The target is a DUF1878 family protein from Bacillus.

Target sequence: MEELYMENKALLDEIEQLKQQVAHLTFKQNLLFTNGSVERLVFDYDLTQIQFTQIMDLMDEYRKMIGEGKQVSHHEFEMQINAIVPDHGYHFAEAITYAFWENKRWEEVFNELYRGMEKYKYVKREI

Starting nanobody, numbered sequentially rather than by an antibody scheme: DVQLQASGGGSVQAGGSLRLSCVASQNILSIREMGWYRQVPGSQRERVALIDDDSIDYAGSVEGRFTISRDNAKNSIYLQMNNLKPEDSAVYYCRALKNTFYWGQGTQVTVSS

Here is the predicted structure of the unmutated complex.
Amino acid sequence: MEELYMENKALLDEIEQLKQQVAHLTFKQNLLFTNGSVERLVFDYDLTQIQFTQIMDLMDEYRKMIGEGKQVSHHEFEMQINAIVPDHGYHFAEAITYAFWENKRWEEVFNELYRGMEKYKYVKREI
Amino acid sequence: DVQLQASGGGSVQAGGSLRLSCVASQNILSIREMGWYRQVPGSQRERVALIDDDSIDYAGSVEGRFTISRDNAKNSIYLQMNNLKPEDSAVYYCRALKNTFYWGQGTQVTVSS
Repeated sequence: MEELYMENKALLDEIEQLKQQVAHLTFKQNLLFTNGSVERLVFDYDLTQIQFTQIMDLMDEYRKMIGEGKQVSHHEFEMQINAIVPDHGYHFAEAITYAFWENKRWEEVFNELYRGMEKYKYVKREI
Repeated sequence: DVQLQASGGGSVQAGGSLRLSCVASQNILSIREMGWYRQVPGSQRERVALIDDDSIDYAGSVEGRFTISRDNAKNSIYLQMNNLKPEDSAVYYCRALKNTFYWGQGTQVTVSS
């Protein structure tokens, strides 16, 4: 009886692990249907669905703060992104924010945090 | 998970019209963006039209001929396609962005000359 219970628990744990792997693979597969810059970054940096959601939620928080006239700092923003995706360095925050801007998402966040930088002086958005 | 059901495809002659529908399984107010993509064999899915609370965005090749709309009460988006051309022939997919990207199954649109 206890041996059968332990075998069932081990099987249930394996089933749950496989479900998580399938969910992650499904998430990655759905990124590949288009050649969008956001999708490419999320795929190439191997973000989880949870990390991607947390980044989008952070973008919403910054949109709200900017709309309320609060001062925002790219340094603090980059630290918050690094807390979500610690393996990817501080340049990822700028890269994903730019990719969102290219796709007409959270434009005010990029404009407030990064648009004034020299490297964006001549950048134009394709339609 | 968001499930998307696309419908309304079919065959028409050039100059004709079709209306595509996409029904979401969840409250559309919780979805950040919805839209239509299309695919011909051997290519990636390309943007046709996107809609969110703030804006509508069209690919240049369909602007002025296609209209995307939303019905929050029916959890649906629509694509009205007018003045159809043979190059509009494709499988059309509905996509939603919520916590990730979700795709519907395609609906075939065929425009004969």

All structures and binding changes described here were predicted by computer, and none was measured.

The first candidate carried Glu33Phe + Thr100Asp. In the starting nanobody, which served as the baseline, Glu33 in CDR1 formed a salt bridge with the target's Arg105, and Thr100 in CDR3 rested against its Phe27 and Gln49. Predicted affinity was far lower, and no reliable bound structure emerged. Phenylalanine cannot replace a charge pair, which offers one explanation, but either mutation could have been responsible.

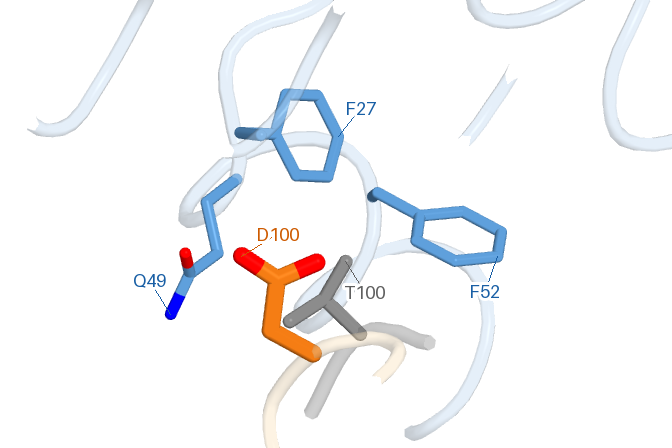
Thr100Asp overlaid on the baseline pose near Phe27, Gln49 and Phe52, with the old side chain gray, the new one orange and target residues blue. Each close-up shows one of several predicted models, with close polar atoms joined by dashes; the description keeps to bonds found in a majority of the models.

Asp57Gln + Thr100Phe changed the same CDR3 position along with the binder's Asp57, a CDR2 residue that lay against the target's Lys104 and paired with its charge. The combination was expected to hurt badly. The model could not place this nanobody with confidence. Neutralizing the aspartate, crowding position 100 with a ring, or both may have been the cause.

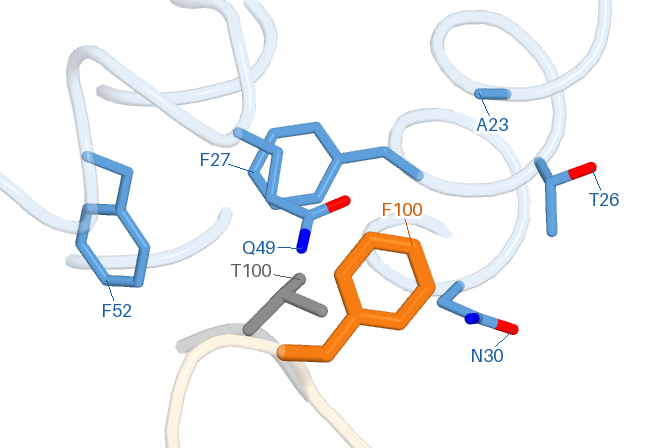
Thr100Phe among the target's Thr26, Phe27, Asn30, Gln49 and Phe52.

Glu33Met, on its own, replaced the acidic partner of the target's Arg105. Predicted affinity fell sharply, and the binding pose became uncertain. Methionine is flexible and close to glutamate in size, so the missing negative charge was a likelier cause than a poor fit.

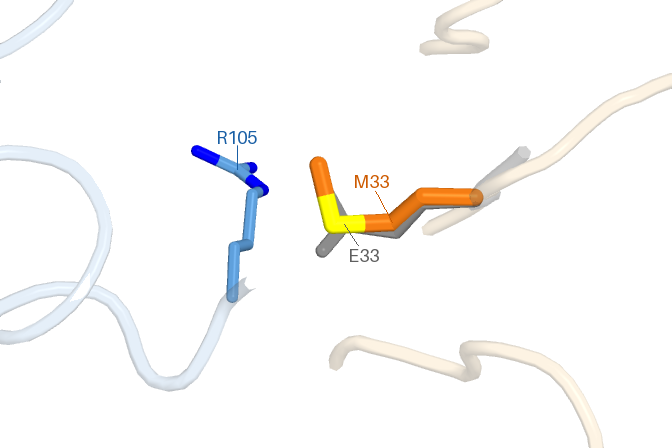
Glu33Met overlaid on the baseline pose beside the target's Arg105.

Glu33Asp + Thr100Asn revisited the salt bridge to the target's Arg105 and the contact with its Phe27 and Gln49. This pair was expected to help, and it became the baseline. Asp33 kept the bridge, while Asn100 packed only on Phe27. The binder's Arg47 gained a hydrogen bond to the target's Asn103 backbone, and the backbone of binder Asn99 switched partners from Thr53 to Gln49. A shorter acid was evidently acceptable at position 33, though the gain could not be assigned to either mutation.

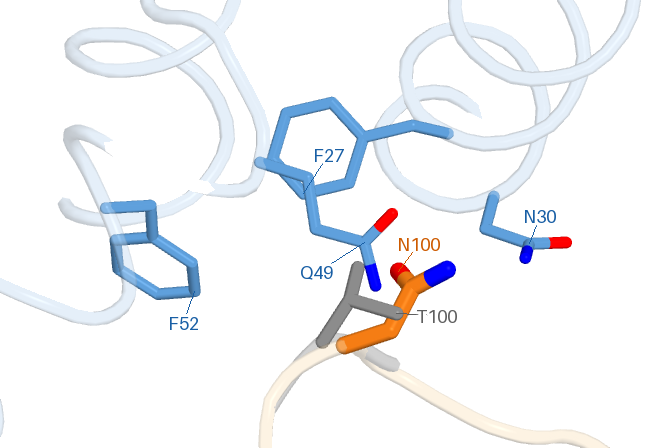
Thr100Asn with the target's Phe27, Asn30, Gln49 and Phe52.

Leu50Tyr + Asp57Glu enlarged two CDR2 residues. Leu50 had only grazed the target's Asn103 and Arg105, whereas Asp57 held the salt bridge to Lys104. Predicted affinity was lower. Glu57 preserved the bridge, Tyr50 made only glancing contacts, and the binder's Asn100 now touched Gln49. These contacts did not explain the decline.

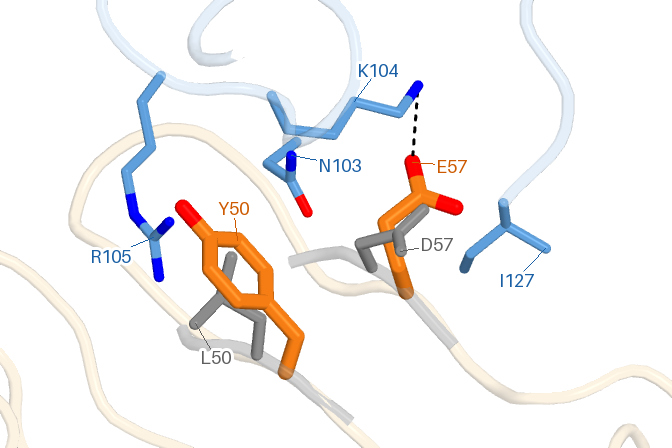
Asp57Glu + Leu50Tyr near the target's Asn103, Lys104, Arg105 and Ile127.

In CDR3, Asn99Pro + Phe101Leu altered residues whose backbones were hydrogen-bonded to the target's Gln49 and Asn30, respectively. Phe101 also packed against Leu31, Glu39 and Phe52. A large loss of affinity was predicted, with no dependable pose. Proline restricts a loop and lacks a backbone NH, while leucine covers less surface than phenylalanine, so either could have unsettled the interface.

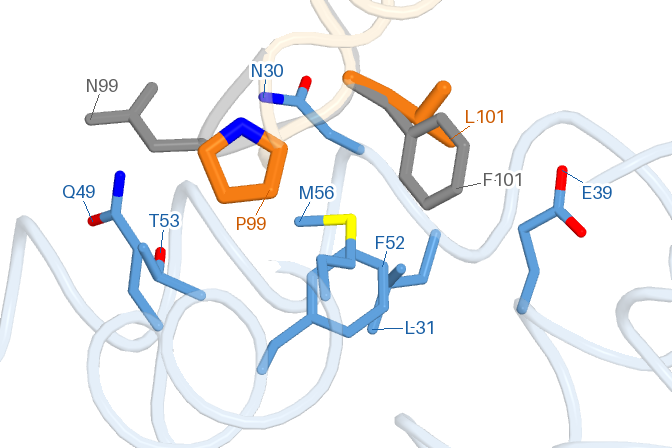
Phe101Leu + Asn99Pro overlaid on the baseline pose near the target's Leu31, Glu39, Gln49 and Phe52.

The next candidate, Asp57Tyr, put an aromatic ring in place of the binder's salt bridge to the target's Lys104. It was expected to hurt considerably. Tyr57 hardly reached the lysine, and the binder's Arg47 lost its hydrogen bond to Asn103. This target loop appeared to favor a compact acid, although the earlier glutamate candidate suggested that keeping the charge was no guarantee.

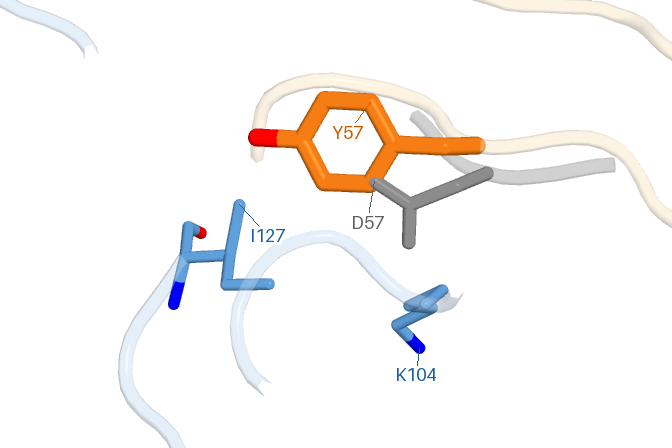
Asp57Tyr beside the target's Lys104 and Ile127.

Asn100Phe + Phe101Trp added bulk to adjacent CDR3 residues, the first touching the target's Phe27 and the second its Leu31, Glu39 and Phe52. Predicted affinity came out much lower. No trustworthy complex was modelled. Larger rings can bury more surface, but only where there is room, and these two together may have exceeded it.

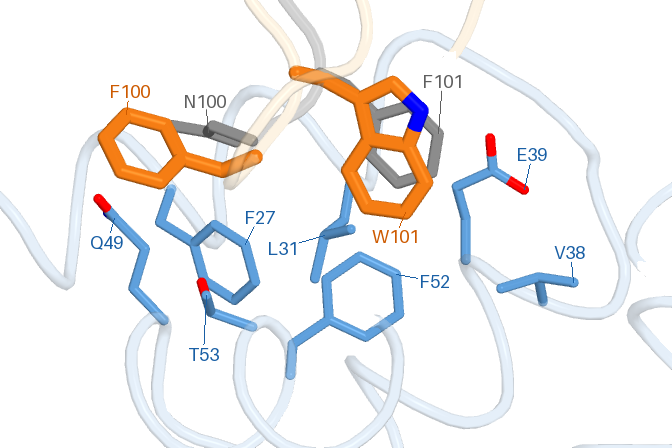
Phe101Trp + Asn100Phe among the target's Phe27, Leu31, Glu39, Gln49 and Phe52.

Leu97Phe + Lys98Met lay earlier in CDR3, where Leu97 contacted the target's Phe52, Met56 and Arg105, and Lys98 just brushed Met56. The model expected this to hurt greatly, and it found no convincing pose. Leu97 had the more substantial contacts to disturb, but the loss of the lysine's charge could also have mattered.

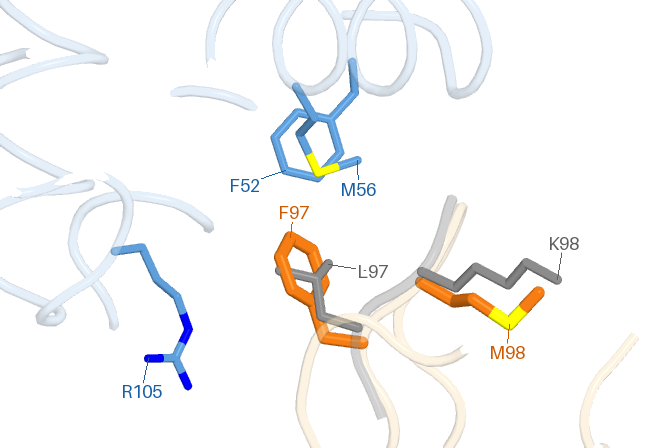
Leu97Phe + Lys98Met near the target's Phe52, Met56 and Arg105.

Asp52Ala + Asn100Asp removed a CDR2 acid that had no consistent target contact and introduced one where CDR3 met the target's Phe27. Predicted affinity was far higher, making this the new baseline. Ala52 only skimmed Arg105, and Asp100 still packed on Phe27. Elsewhere, the binder's Arg32, Gln44 and Arg45 gained backbone-mediated hydrogen bonds to Arg105, Leu32 and Thr34, respectively. Its Tyr37 and Trp103 left Thr34, and Asn99 released Gln49. The benefit may have come from a resettling of the whole interface, since the mutated residues' own contacts explained little.

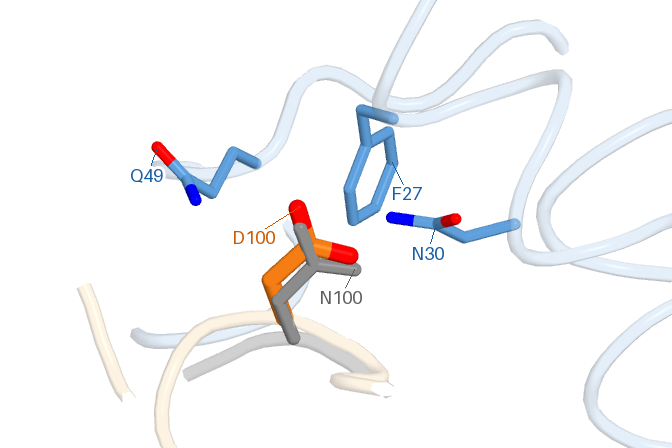
Asn100Asp with the target's Phe27, Asn30 and Gln49.

Asp54Tyr + Leu97Phe came next. Asp54 in CDR2 formed salt bridges with the target's Arg63 and Arg105, though it also sat near the like-charged Glu108, and Leu97 lay on Phe52 and Met56. This candidate was expected to hurt severely. Tyr54 made no lasting contact, Phe97 kept the leucine's partners, and the hydrogen bonds just acquired gave way to other contacts. The lost charge pairs were a plausible cause, but Phe97 had now appeared in two poor candidates and could not be cleared.

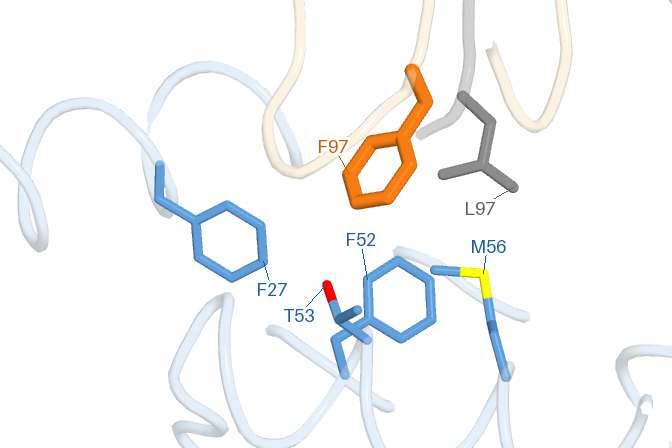
Leu97Phe among the target's Phe27, Phe52, Thr53 and Met56.

Arg32Glu reversed a charge in CDR1. Arg32 had packed on the target's Met56, formed salt bridges with its Asp57 and Asp60, and hydrogen-bonded through the backbone to Arg105. Predicted affinity dropped steeply, leaving no credible pose. A glutamate facing those aspartates would probably turn attraction into repulsion.

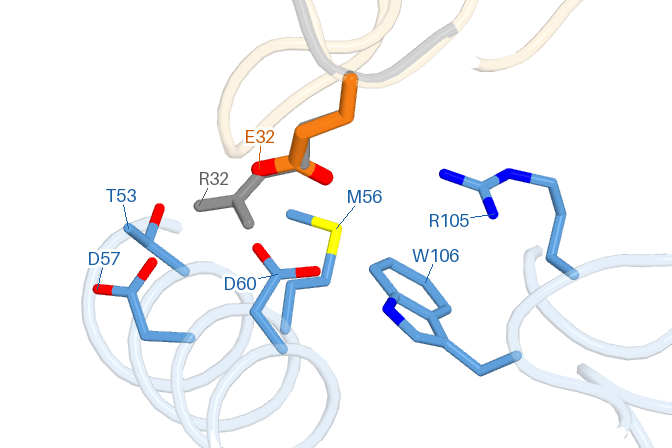
Arg32Glu overlaid on the baseline pose near the target's Met56, Asp57, Asp60 and Arg105.

Arg32Ala + Leu50Phe trimmed that arginine to a methyl group and enlarged Leu50, which in this baseline rested on the target's Arg105. Again, predicted affinity was far lower and the placement unreliable. Alanine would not repel the target's aspartates, so simply losing the arginine may have been enough, although Phe50 complicated the comparison.

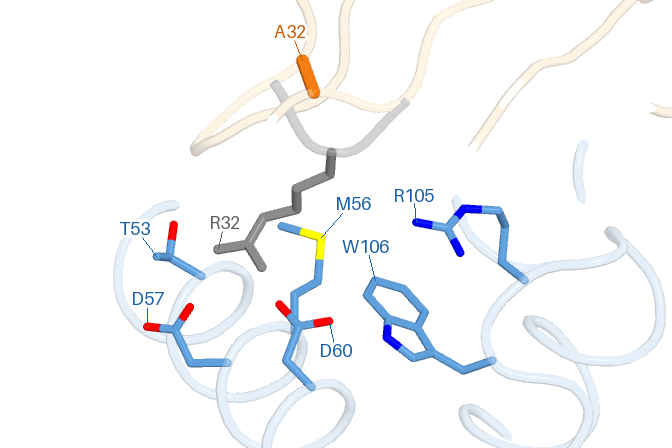
Arg32Ala overlaid on the baseline pose near the target's Met56, Asp57, Asp60 and Arg105.

Arg32Phe offered a large, uncharged side chain at the same site beside the target's Met56, Asp57 and Asp60. It too was expected to hurt heavily, and no well-defined complex resulted. A ring might pack on methionine, but it cannot form salt bridges. Together, the substitutions here pointed to a need for a long, positively charged side chain.

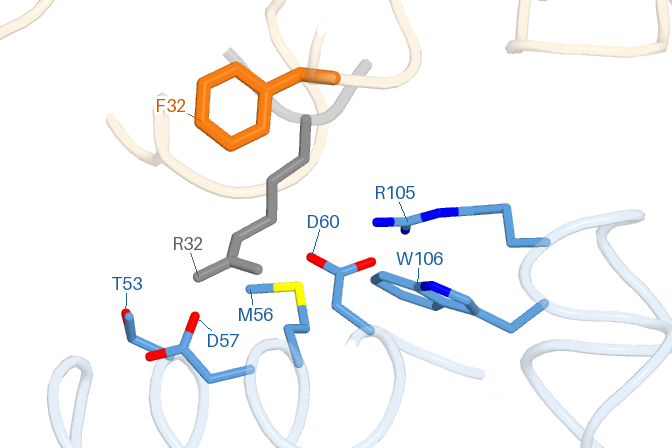
Arg32Phe with the target's Met56, Asp57, Asp60 and Arg105.

Phe101Tyr added a hydroxyl to the CDR3 ring lying against the target's Leu31, Glu39 and Phe52. The result was lower predicted affinity. Tyr101 hydrogen-bonded to Glu39 and extended its packing to Phe27, Asn30 and Thr34, but the binder's Arg32 and Gln44 lost their hydrogen bonds to Arg105 and Leu32. Accommodating the hydroxyl may have shifted the nanobody, showing how a richer local contact can accompany a poorer interface overall.

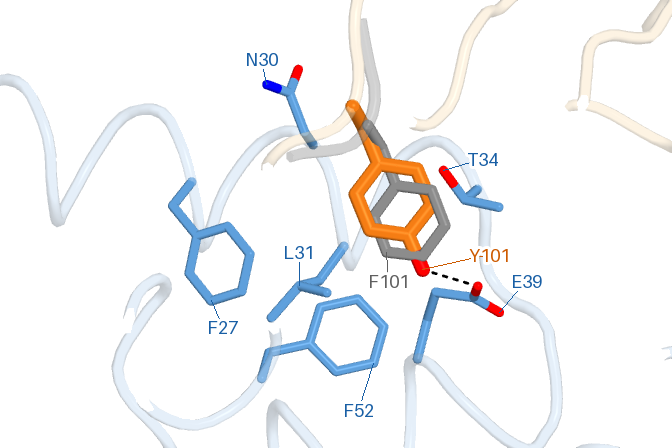
Phe101Tyr among the target's Phe27, Asn30, Leu31, Thr34, Glu39 and Phe52.

With Arg95Leu, a hydrophobic residue replaced the CDR3 arginine that paired with the target's Glu39. This was expected to hurt a great deal. Leu95 made only faint contact with Thr34, and the same hydrogen bonds from binder Arg32 and Gln44 disappeared. Some packing was gained elsewhere, but it apparently could not make up for leaving Glu39 without its charged partner.

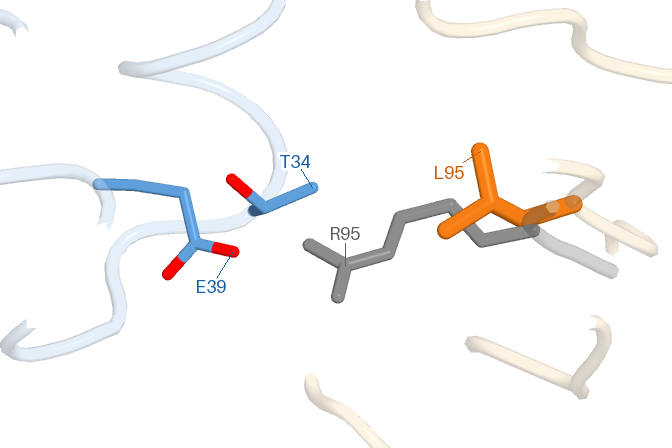
Arg95Leu near the target's Thr34 and Glu39.

Leu50Phe + Leu97Asp changed the CDR2 leucine on the target's Arg105 and the CDR3 leucine on its Phe52 and Met56. Predicted affinity declined. Phe50 packed on Lys104 instead, and Asp97 exchanged the hydrophobic contacts for a salt bridge with Arg105. The binder's Asp100 gained a hydrogen bond to Asn30, while its Arg32 and Ser55 lost theirs to Arg105 and Lys104. The new polar contacts seemingly did not repay these losses, though neither mutation was tested alone.

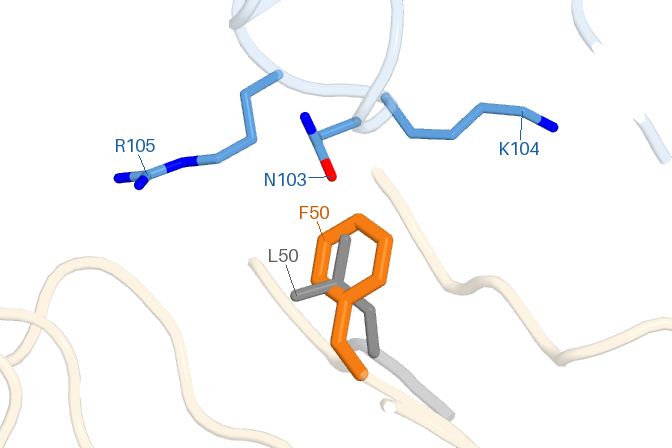
Leu50Phe beside the target's Asn103, Lys104 and Arg105.

Asp100Glu lengthened the CDR3 acid on the target's Phe27 by one methylene group. It was expected to help and was carried forward. Glu100 packed on both Phe27 and Gln49, and the binder's Asn99 regained its backbone hydrogen bond to Gln49. Because the charge was unchanged, the extra reach and flexibility probably accounted for the gain.

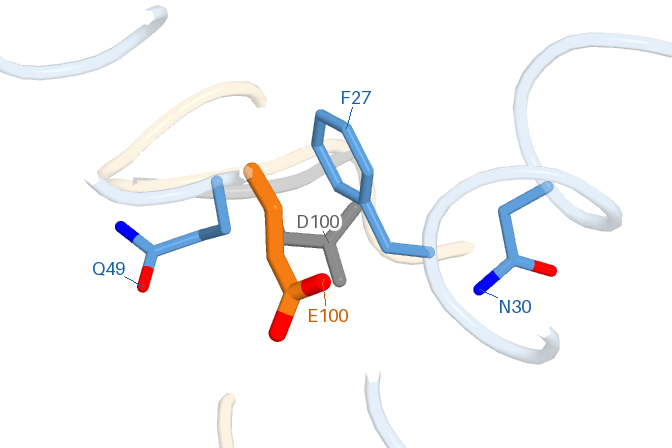
Asp100Glu with the target's Phe27, Asn30 and Gln49.

That candidate was the best overall, differing from the starting nanobody by Glu33Asp + Asp52Ala + Thr100Glu. Its predicted affinity was far higher than at the start, and its interface was modelled with confidence.

Final sequence: DVQLQASGGGSVQAGGSLRLSCVASQNILSIRDMGWYRQVPGSQRERVALIADDSIDYAGSVEGRFTISRDNAKNSIYLQMNNLKPEDSAVYYCRALKNEFYWGQGTQVTVSS

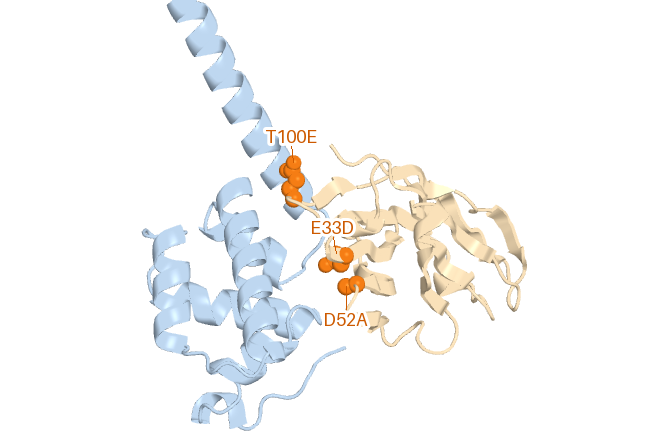
The final complex, with the target pale blue, the binder pale orange and the side chains that differ from the start shown as orange spheres.

The predictions favored a binder that matched this target's charges site by site. Arginine at binder position 32 served the target's Asp57 and Asp60, and arginine at 95 served Glu39. Acids at binder positions 33, 54 and 57, all aspartate in the best design, met Arg105, Arg63 and Lys104, respectively. Every candidate that removed one of these charges had far lower predicted affinity, although position 54 was never changed alone.

For packing, the predictions favored keeping Leu97 on the target's Phe52 and Met56, Phe101 against its Leu31, Glu39 and Phe52, and Leu50 on its Arg105. Glutamate at binder position 100 reached both Phe27 and Gln49, and alanine at 52 belonged to the pair with the largest predicted gain. The framework contributed too, with Gln44, Arg45 and Trp103 hydrogen-bonding to the target backbone between Asn30 and Thr34. The main things to avoid were trading salt bridges for hydrophobic side chains and adding aromatic bulk, as no candidate with a new or enlarged ring was predicted to bind better.